The target was the DUF3168 domain-containing protein from Fulvimarina.

Target sequence: MDPTAAIASALFEHLKAFGQSRNLRVSRANRSFTAKDGETYLRESFIPNTADRRFIGSDDPHRYLGLYQIDVITTSGSGEQTARTLAGEIAAHFAVDQRLMADGITTRITRRADVGPMMVEDARAMIPLTLEWECFA

Starting minibinder sequence: MDLLEVYLKLKEEMKEIAKEEKLEKFEELIKKVDSDNPYVLSASKNGKLLLLSSFKFESSWYLRIIHDGKVYVARKDDDGVWRVL

Backbone model:
């Protein structure tokens, strides 16, 4: 069974739980989202890897790999330190070896989230996080 | 290795993977990576994840690369040159 939808759901629900605990909305990439003035919010991108599928024999589960990108987006000048703090908290929320369950499928976080450099523009700033996951199905 | 070298090496690796796996849609996406359009290309080789991504944030174009366990982020300046952050 292709677990892609279950993987995406597990990751999104875990991020949404963090967002709810901090009163932060979560936007999905390539979807309409209108930020409120001064709002700090999260954006997620689910990036499954389809180009390297190692088949471990016919009797073994198939290994799925990919990335999950989380962007903390805030107001330039006034929100930047808050965004850095949130990025660290989100990285801790997706702990290495954490297992996330959805629809009978287990997704494992395989690498600590990499907190990238902040991208600062006139009105808004973004700090990106990238984590890696795997699923056997 | 500087950003240009990493970029060119990654593109070639992704072309090779697309060819070996006969992924025609992935090959077409690779042909578009030099344009001013958003894209996200991900693959893996020997269990290591690769990412080549271009996106616009506010008024600037950005490039994100994951290759050989390293992450590169660059912004396109006013002269059209990519500057690593």
């Amino acid at each position: 069974m292709d677990p892609t939808a279950a993987i995406a759901s597990a990751l999104f629900e875990h991020l949404k739980a963090f967002g709810q605990s901090r009163n932060l909305r979560v936007s999905r990439a390539n979807r309409s989202f209108t930020a409120k003035d001064g709002e700090t919010y999260l954006r997620e991108s689910f990036i499954p890897n389809t180009a390297d599928r190692r088949f471990i024999g016919s009797d073994d589960p198939h290994r799925y790999l990919g990335l999950y990108q989380i962007d903390v987006i805030t107001t330039s000048g006034s929100g930047e330190q808050t965004a850095r703090t949130l990025a660290g908290e989100i990285a801790a929320h997706f702990a290495v070896d954490q297992r996330l369950m959805a629809d009978g499928i287990t997704t494992r976080i395989t690498r600590r989230a990499d907190v990238g450099p902040m991208m600062v523009e006139d009105a808004r700033a973004m700090i990106p996080l990238t984590l890696e996951w795997e699923c056997f199905a | 290795m500087d950003l240009l070298e990493v970029y060119l090496k990654l593109k070639e690796e992704m072309k090779e993977i697309a060819k070996e796996e006969k992924l025609e849609k992935f090959e077409e996406l690779i042909k578009k990576v030099d344009s001013d359009n958003p894209y996200v290309l991900s693959a893996s080789k020997n269990g290591k994840l690769l990412l080549l991504s271009s996106f616009k944030f506010e008024s600037s174009w950005y490039l994100r690369i994951i290759h050989d366990g390293k992450v590169y982020v660059a912004r396109k300046d006013d002269d059209g040159v990519w500057r690593v952050l």

All structures and binding effects described here were predicted by computation, and none was measured experimentally.

The S42I variant showed greatly reduced predicted binding to the target. In the starting design, S42 on the binder's first strand formed a hydrogen bond to the backbone of target P48. Isoleucine has no hydroxyl to make this bond, which may have mattered in this setting, but the variant could not be placed reliably on the target and the cause remained uncertain. The starting design stayed the parent.

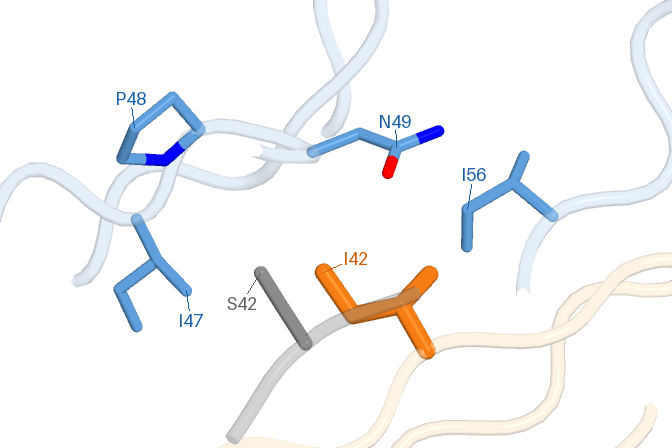
The S42I change is shown near target I47, P48, N49 and I56, with the old side chain in gray, the new one in orange and target residues in blue. The close-ups each come from a single predicted structure, whose polar contacts are dashed; the description keeps to bonds found in a majority of the models.

When L49I was introduced into the binder's second strand, predicted binding improved. Leucine had rested against target N49, G66, L67 and E132, and isoleucine kept all of these except N49. Binder S44 now touched target N49 and binder I66 reached target T130, while binder L23 and V40 lost contact. The differently branched side chain may have let its neighbors settle more favorably, although the contacts gave no clear reason for the gain. This design became the parent.

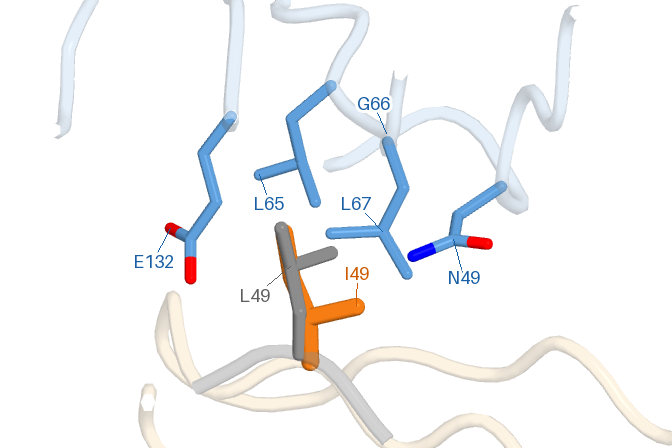
The L49I change is shown with target N49, L65, G66, L67 and E132.

The S60R variant was expected to bind much less avidly than the parent. On the binder's third strand, a hydrogen bond from serine to target E121 gave way to an arginine that lay against the same glutamate and formed a salt bridge. The charges were complementary, but the long, flexible side chain may have been costly to accommodate where a small one had sufficed. Serine was retained.

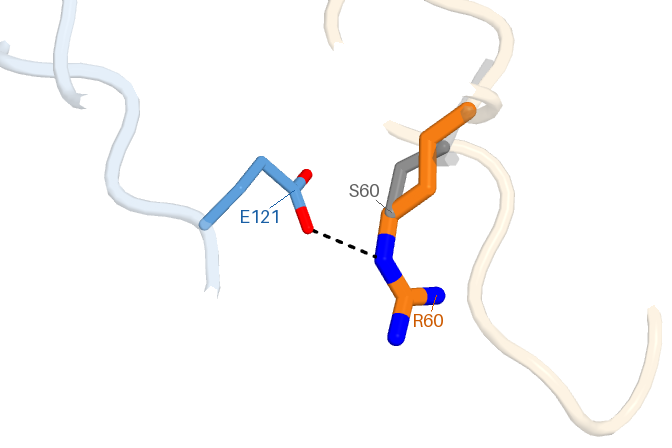
The S60R change is shown with target E121.

The R64I variant showed a large drop in predicted binding and was discarded. Binder R64, also on the third strand, had been hydrogen-bonded to target Q69, whereas the variant had no dependable binding mode. Isoleucine lacks both the reach and the hydrogen-bond donors of arginine, so this site probably needed a long, polar side chain.

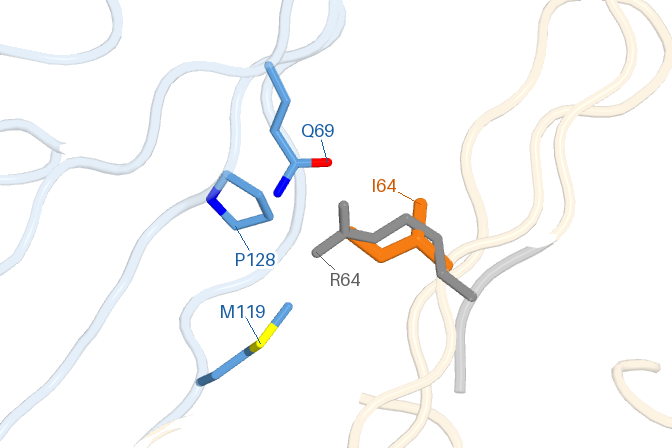
The R64I change is shown near target Q69, M119 and P128.

Introducing S44Y, I49L and E58Q together weakened predicted binding severely, and the parent was kept. Binder S44 had touched target N49, I49 had lain against target G66, L67 and E132, and the loop residue E58 had formed a salt bridge with target R124. No reliable complex emerged for the variant. Leucine 49 had been tolerated in the starting design, making the bulky tyrosine or the lost charge more plausible causes, but their effects could not be separated.

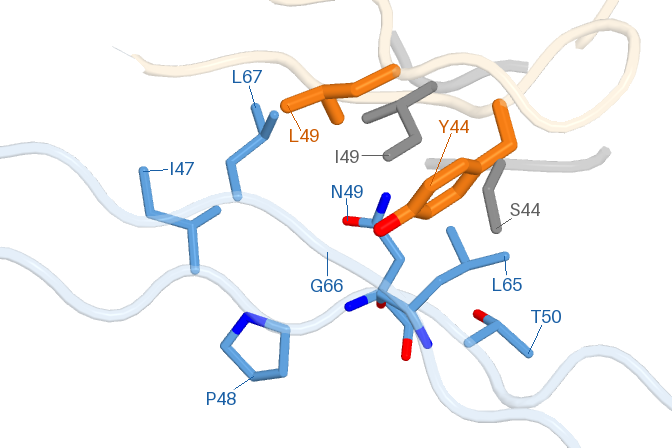
The I49L and S44Y changes are shown near target I47, P48, N49, T50 and L67, with the variant laid onto the parent's pose.

The S42K variant was predicted to bind less avidly than the parent. Serine, which in this parent formed a hydrogen bond to target N49, was replaced by a lysine bonded to the backbone of target P48. Binder R64 exchanged its hydrogen bond to target Q69 for a salt bridge with D71, and binder S44 and I49 lost touch with target N49 and E132, respectively. A long, charged residue apparently unsettled its surroundings, and it was not adopted.

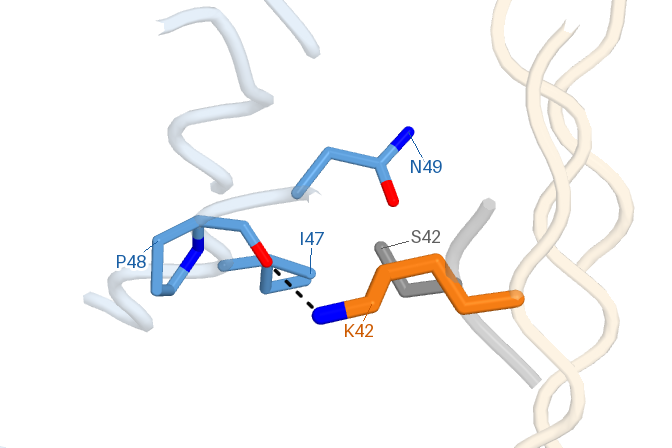
The S42K change is shown with target I47, P48 and N49.

The V73Y variant showed improved predicted binding. Valine on the binder's fourth strand had touched target P117 and M119. Tyrosine kept these contacts, extended to G116 and P128, and formed a hydrogen bond to T130. Its ring probably suited the nonpolar proline and methionine surface while holding the hydroxyl within reach of a polar partner. The binder also shifted on the target, bringing its F55 against target M126 and its G69 backbone into a hydrogen bond with target R111, though a few other contacts were lost. This design became the parent.

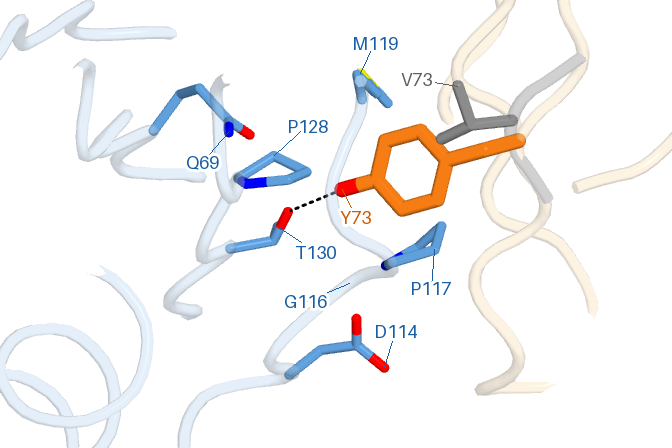
The V73Y change is shown with target G116, P117, M119, P128 and T130.

When K45E, Y62T and Y73F were introduced together, predicted binding weakened sharply. Binder K45 had been close to the like-charged target R53, so glutamate might have relieved a repulsion. However, threonine removed the Y62 ring that lay against target M119 and whose hydroxyl bonded to E121, and phenylalanine removed the Y73 hydroxyl that bonded to target T130. The variant had no well-defined position on the target, so no single change could be blamed, and none was kept.

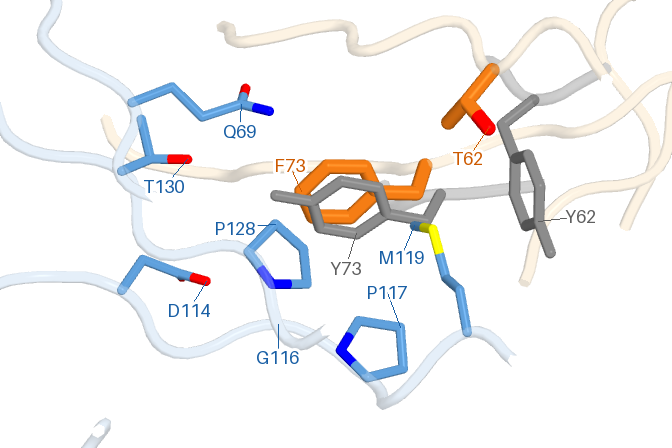
The Y73F and Y62T changes are shown near target Q69, P117, M119, P128 and T130.

The variant combining F26L, S42I and I65L was expected to bind more avidly than the parent. Binder F26, on the second helix, had touched target T50, while L26 made no persistent contact, and neither residue at position 65 did so. Binder S42 had formed hydrogen bonds with the backbone of target P48 and T50, whereas I42 nestled against I47, P48, N49 and L67. This largely nonpolar contact may have helped, but S42I alone had fared very poorly in the starting design. Its value therefore seemed to depend on the accompanying or earlier changes. All three were carried into the new parent.

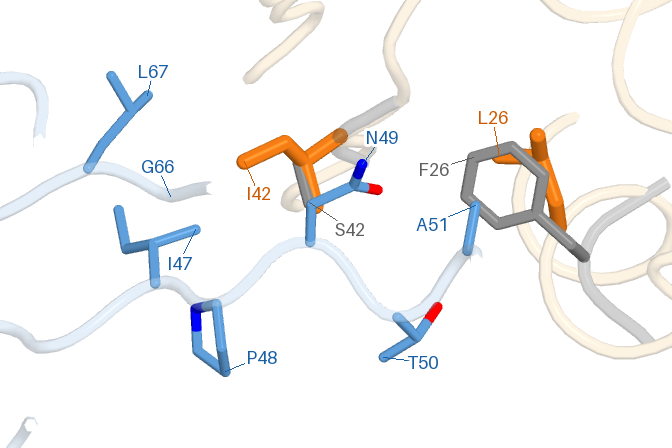
The S42I and F26L changes are shown with target I47, P48, N49, T50 and L67.

The L51Q variant showed reduced predicted binding and was set aside. Both side chains, on the binder's second strand, touched target L67, but glutamine placed a polar amide against a hydrophobic partner with no new hydrogen bond to compensate. The likely cost of shielding that amide from water, along with the loss of the salt bridge between binder R64 and target D71, could explain the decline.

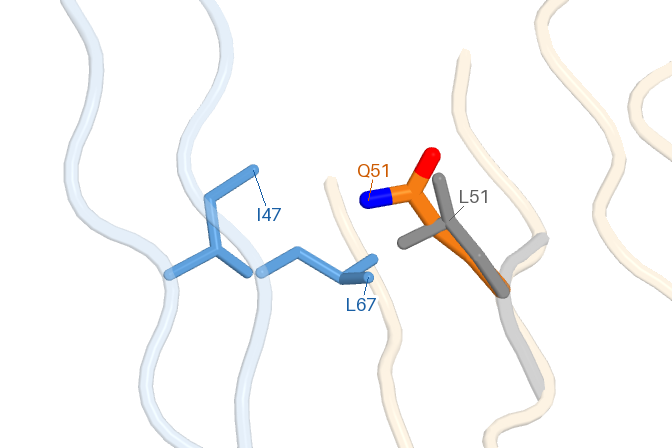
The L51Q change is shown with target I47 and L67.

With I49L introduced into the binder, predicted binding stayed about the same. Leucine preserved the isoleucine's contacts with target L65, G66, L67 and E132 and added one with N49. The earlier advantage of isoleucine thus appeared to depend on context, with either aliphatic residue now fitting. The parent kept I49.

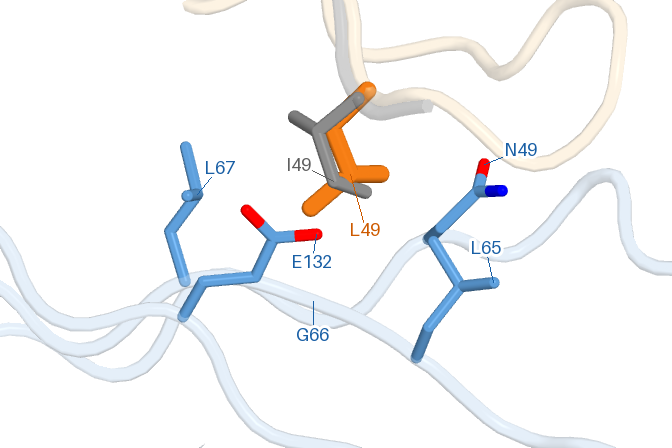
The I49L change is shown with target N49, L65, G66, L67 and E132.

The V71I variant was predicted to bind about as well as the parent. On the binder's fourth strand, isoleucine maintained valine's contact with target D114 and also reached T130, while the nearby binder Y73 lost contact with target G116. The extra carbon seemed merely to redistribute the packing, and valine was retained.

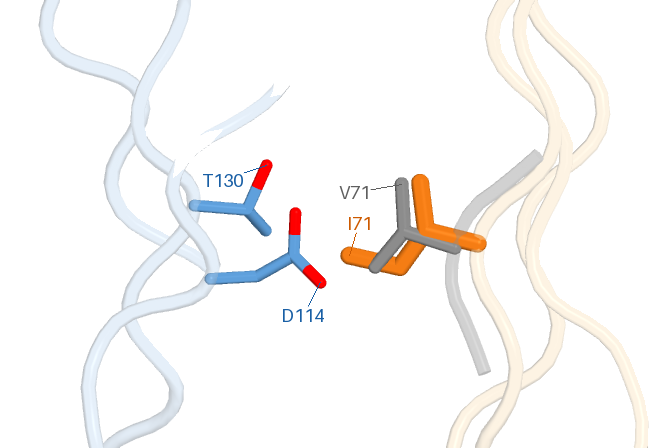
The V71I change is shown with target D114 and T130.

The variant carrying E21Y, I49R and G69D showed greatly reduced predicted binding. Binder E21, on the first helix, had only grazed target A51, and tyrosine found no lasting partner. R49 formed a salt bridge with target E132 but sat against the like-charged R111 and gave up the contacts with L65, G66 and L67. D69 lost the backbone hydrogen bond that glycine had made to target R111. The binder shifted, drawing its I42 away from target I47 and P48. Charge at the formerly aliphatic position 49 was a plausible but unisolated cause, and the parent was kept.

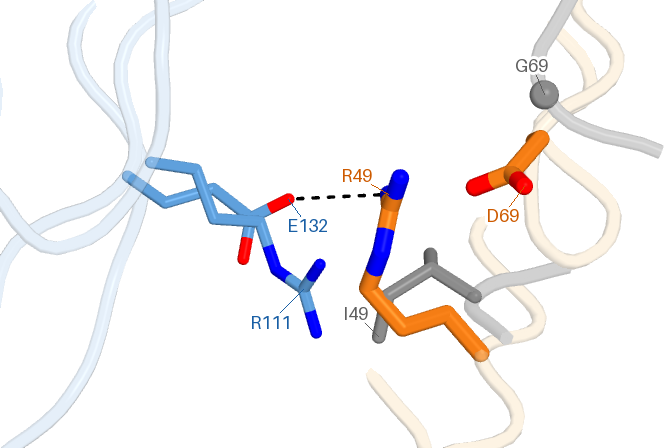
The I49R and G69D changes are shown with target R111 and E132, with the old binder laid onto the new pose.

When P38E, L41Y and Y62K were introduced, predicted binding weakened. Binder positions 38 and 41 had no consistent contact with the target before or after. K62 still touched target M119 and replaced tyrosine's hydrogen bond to E121 with a salt bridge, while binder R64 lost its pairing with target D71. A flexible lysine may have covered the methionine less well than a ring, although the other changes could have acted through the binder's fold. None was carried forward.

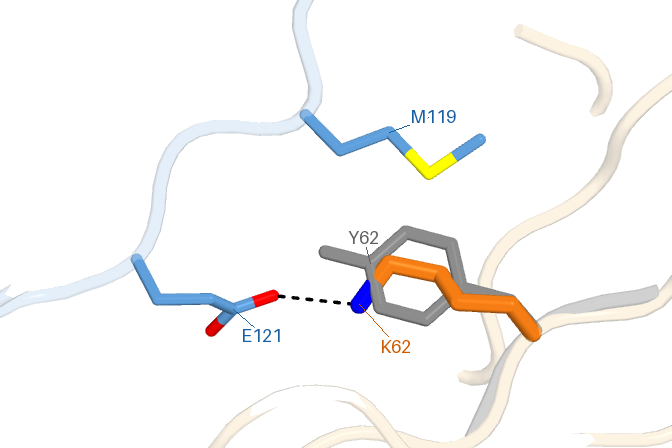
The Y62K change is shown with target M119 and E121.

The Y73R variant was expected to bind less avidly than the parent. Arginine kept the contacts with target G116, P117 and P128, still formed a hydrogen bond to T130, and added a salt bridge with D114. It no longer touched target M119, however, and binder R75 and L85 lost their hold on target V120 and P117, respectively. This suggested that the aromatic ring contributed more than the new charge pair could replace. Tyrosine remained.

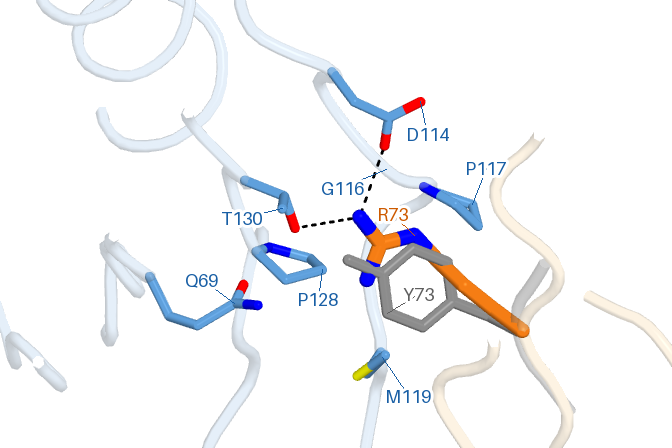
The Y73R change is shown with target D114, G116, P117, M119, P128 and T130.

The E20Y variant showed reduced predicted binding and was not kept. Glutamate on the binder's first helix had made no sustained contact, whereas tyrosine reached target I56. Other contacts were rearranged, with binder V40, R64 and I66 losing target I47, D71 and L67, respectively. The gains at the periphery may not have repaid these losses along the strands.

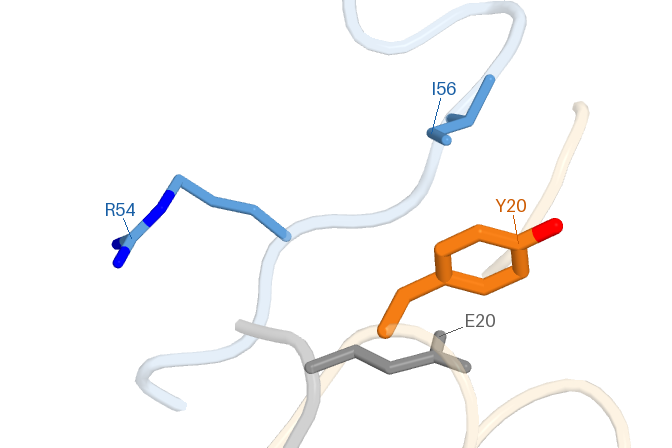
The E20Y change is shown with target R54 and I56.

Introducing A43Y into the binder's first strand weakened predicted binding greatly. Alanine had just brushed target N49, while tyrosine extended to target F55 and G57. At the same time, binder V40 separated from target I47, binder I49 from target L65, and binder R64 from target D71. The large ring probably disturbed the seating of the sheet, and alanine was retained.

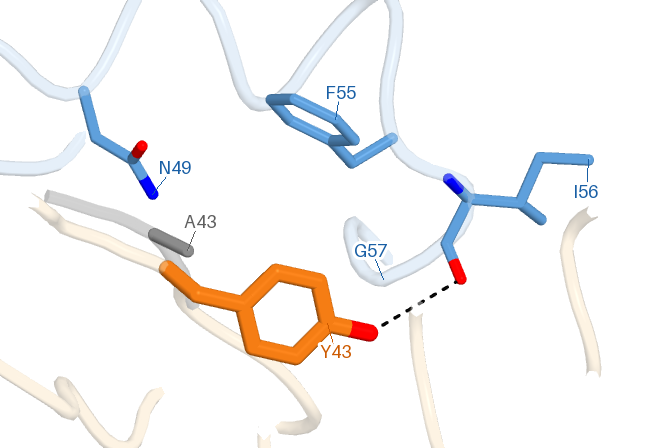
The A43Y change is shown with target N49, F55, I56 and G57.

The F57M variant was predicted to bind about as well as the parent. On the binder's second strand, methionine preserved phenylalanine's contacts with target M119, E121, R124, A125 and M126, missing only I73. Binder S60 and R75 lost their bonds to target E121, while binder E58 gained a hydrogen bond to the backbone of target A123 but approached the acidic E121 and D122. A large nonpolar side chain seemed sufficient here even without a ring. The parent kept F57.

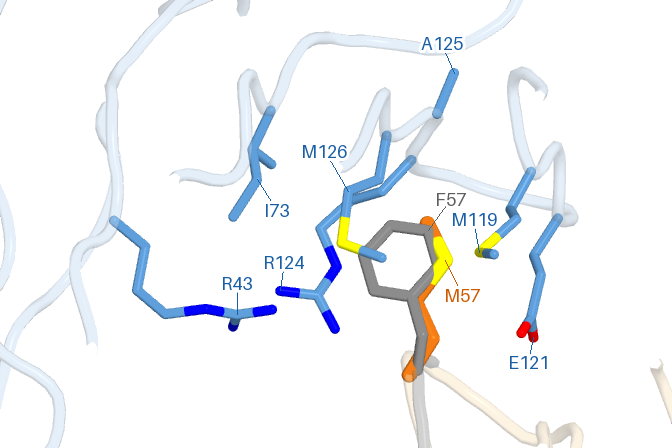
The F57M change is shown with target I73, M119, E121, R124, A125 and M126.

The best design overall carried F26L, S42I, L49I, I65L and V73Y. It was predicted to bind far better than the starting design, through an interface modelled with confidence.

Final sequence: MDLLEVYLKLKEEMKEIAKEEKLEKLEELIKKVDSDNPYVLIASKNGKILLLSSFKFESSWYLRLIHDGKVYYARKDDDGVWRVL

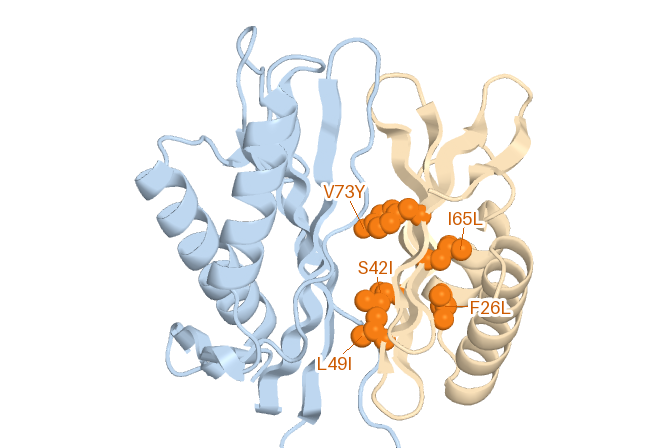
The final complex is shown with the target in pale blue, the binder in pale orange and the side chains that differ from the start as orange spheres.

The predictions favored a binder whose sheet covered two largely nonpolar regions of the target. Around target I47 and L67, they favored aliphatic side chains: isoleucine or leucine at binder position 49 and leucine at 51, supported by V40 and I66. Isoleucine at 42 belonged to this group, but succeeded only alongside other changes. Around target P117, M119, M126 and P128, they favored larger residues: tyrosine at binder position 73, combining a ring with a hydrogen bond to target T130, and phenylalanine or methionine at 57, with F55 and Y62 also covering target M119.

Among the polar positions, the predictions favored arginine at binder position 64, facing target Q69 and D71, and a small serine at 60, facing target E121. Binder E58 and R75 paired with target R124 and E121, respectively, although neither was tested alone. The predictions disfavored bulk at binder position 43, a polar amide at 51, lysine at 42, and a tyrosine reaching out from position 20. Designs that gained a salt bridge by placing arginine or lysine at 49, 60, 62 or 73 all had weaker predicted binding, so a close fit along the strands appeared to matter more than added charge pairs.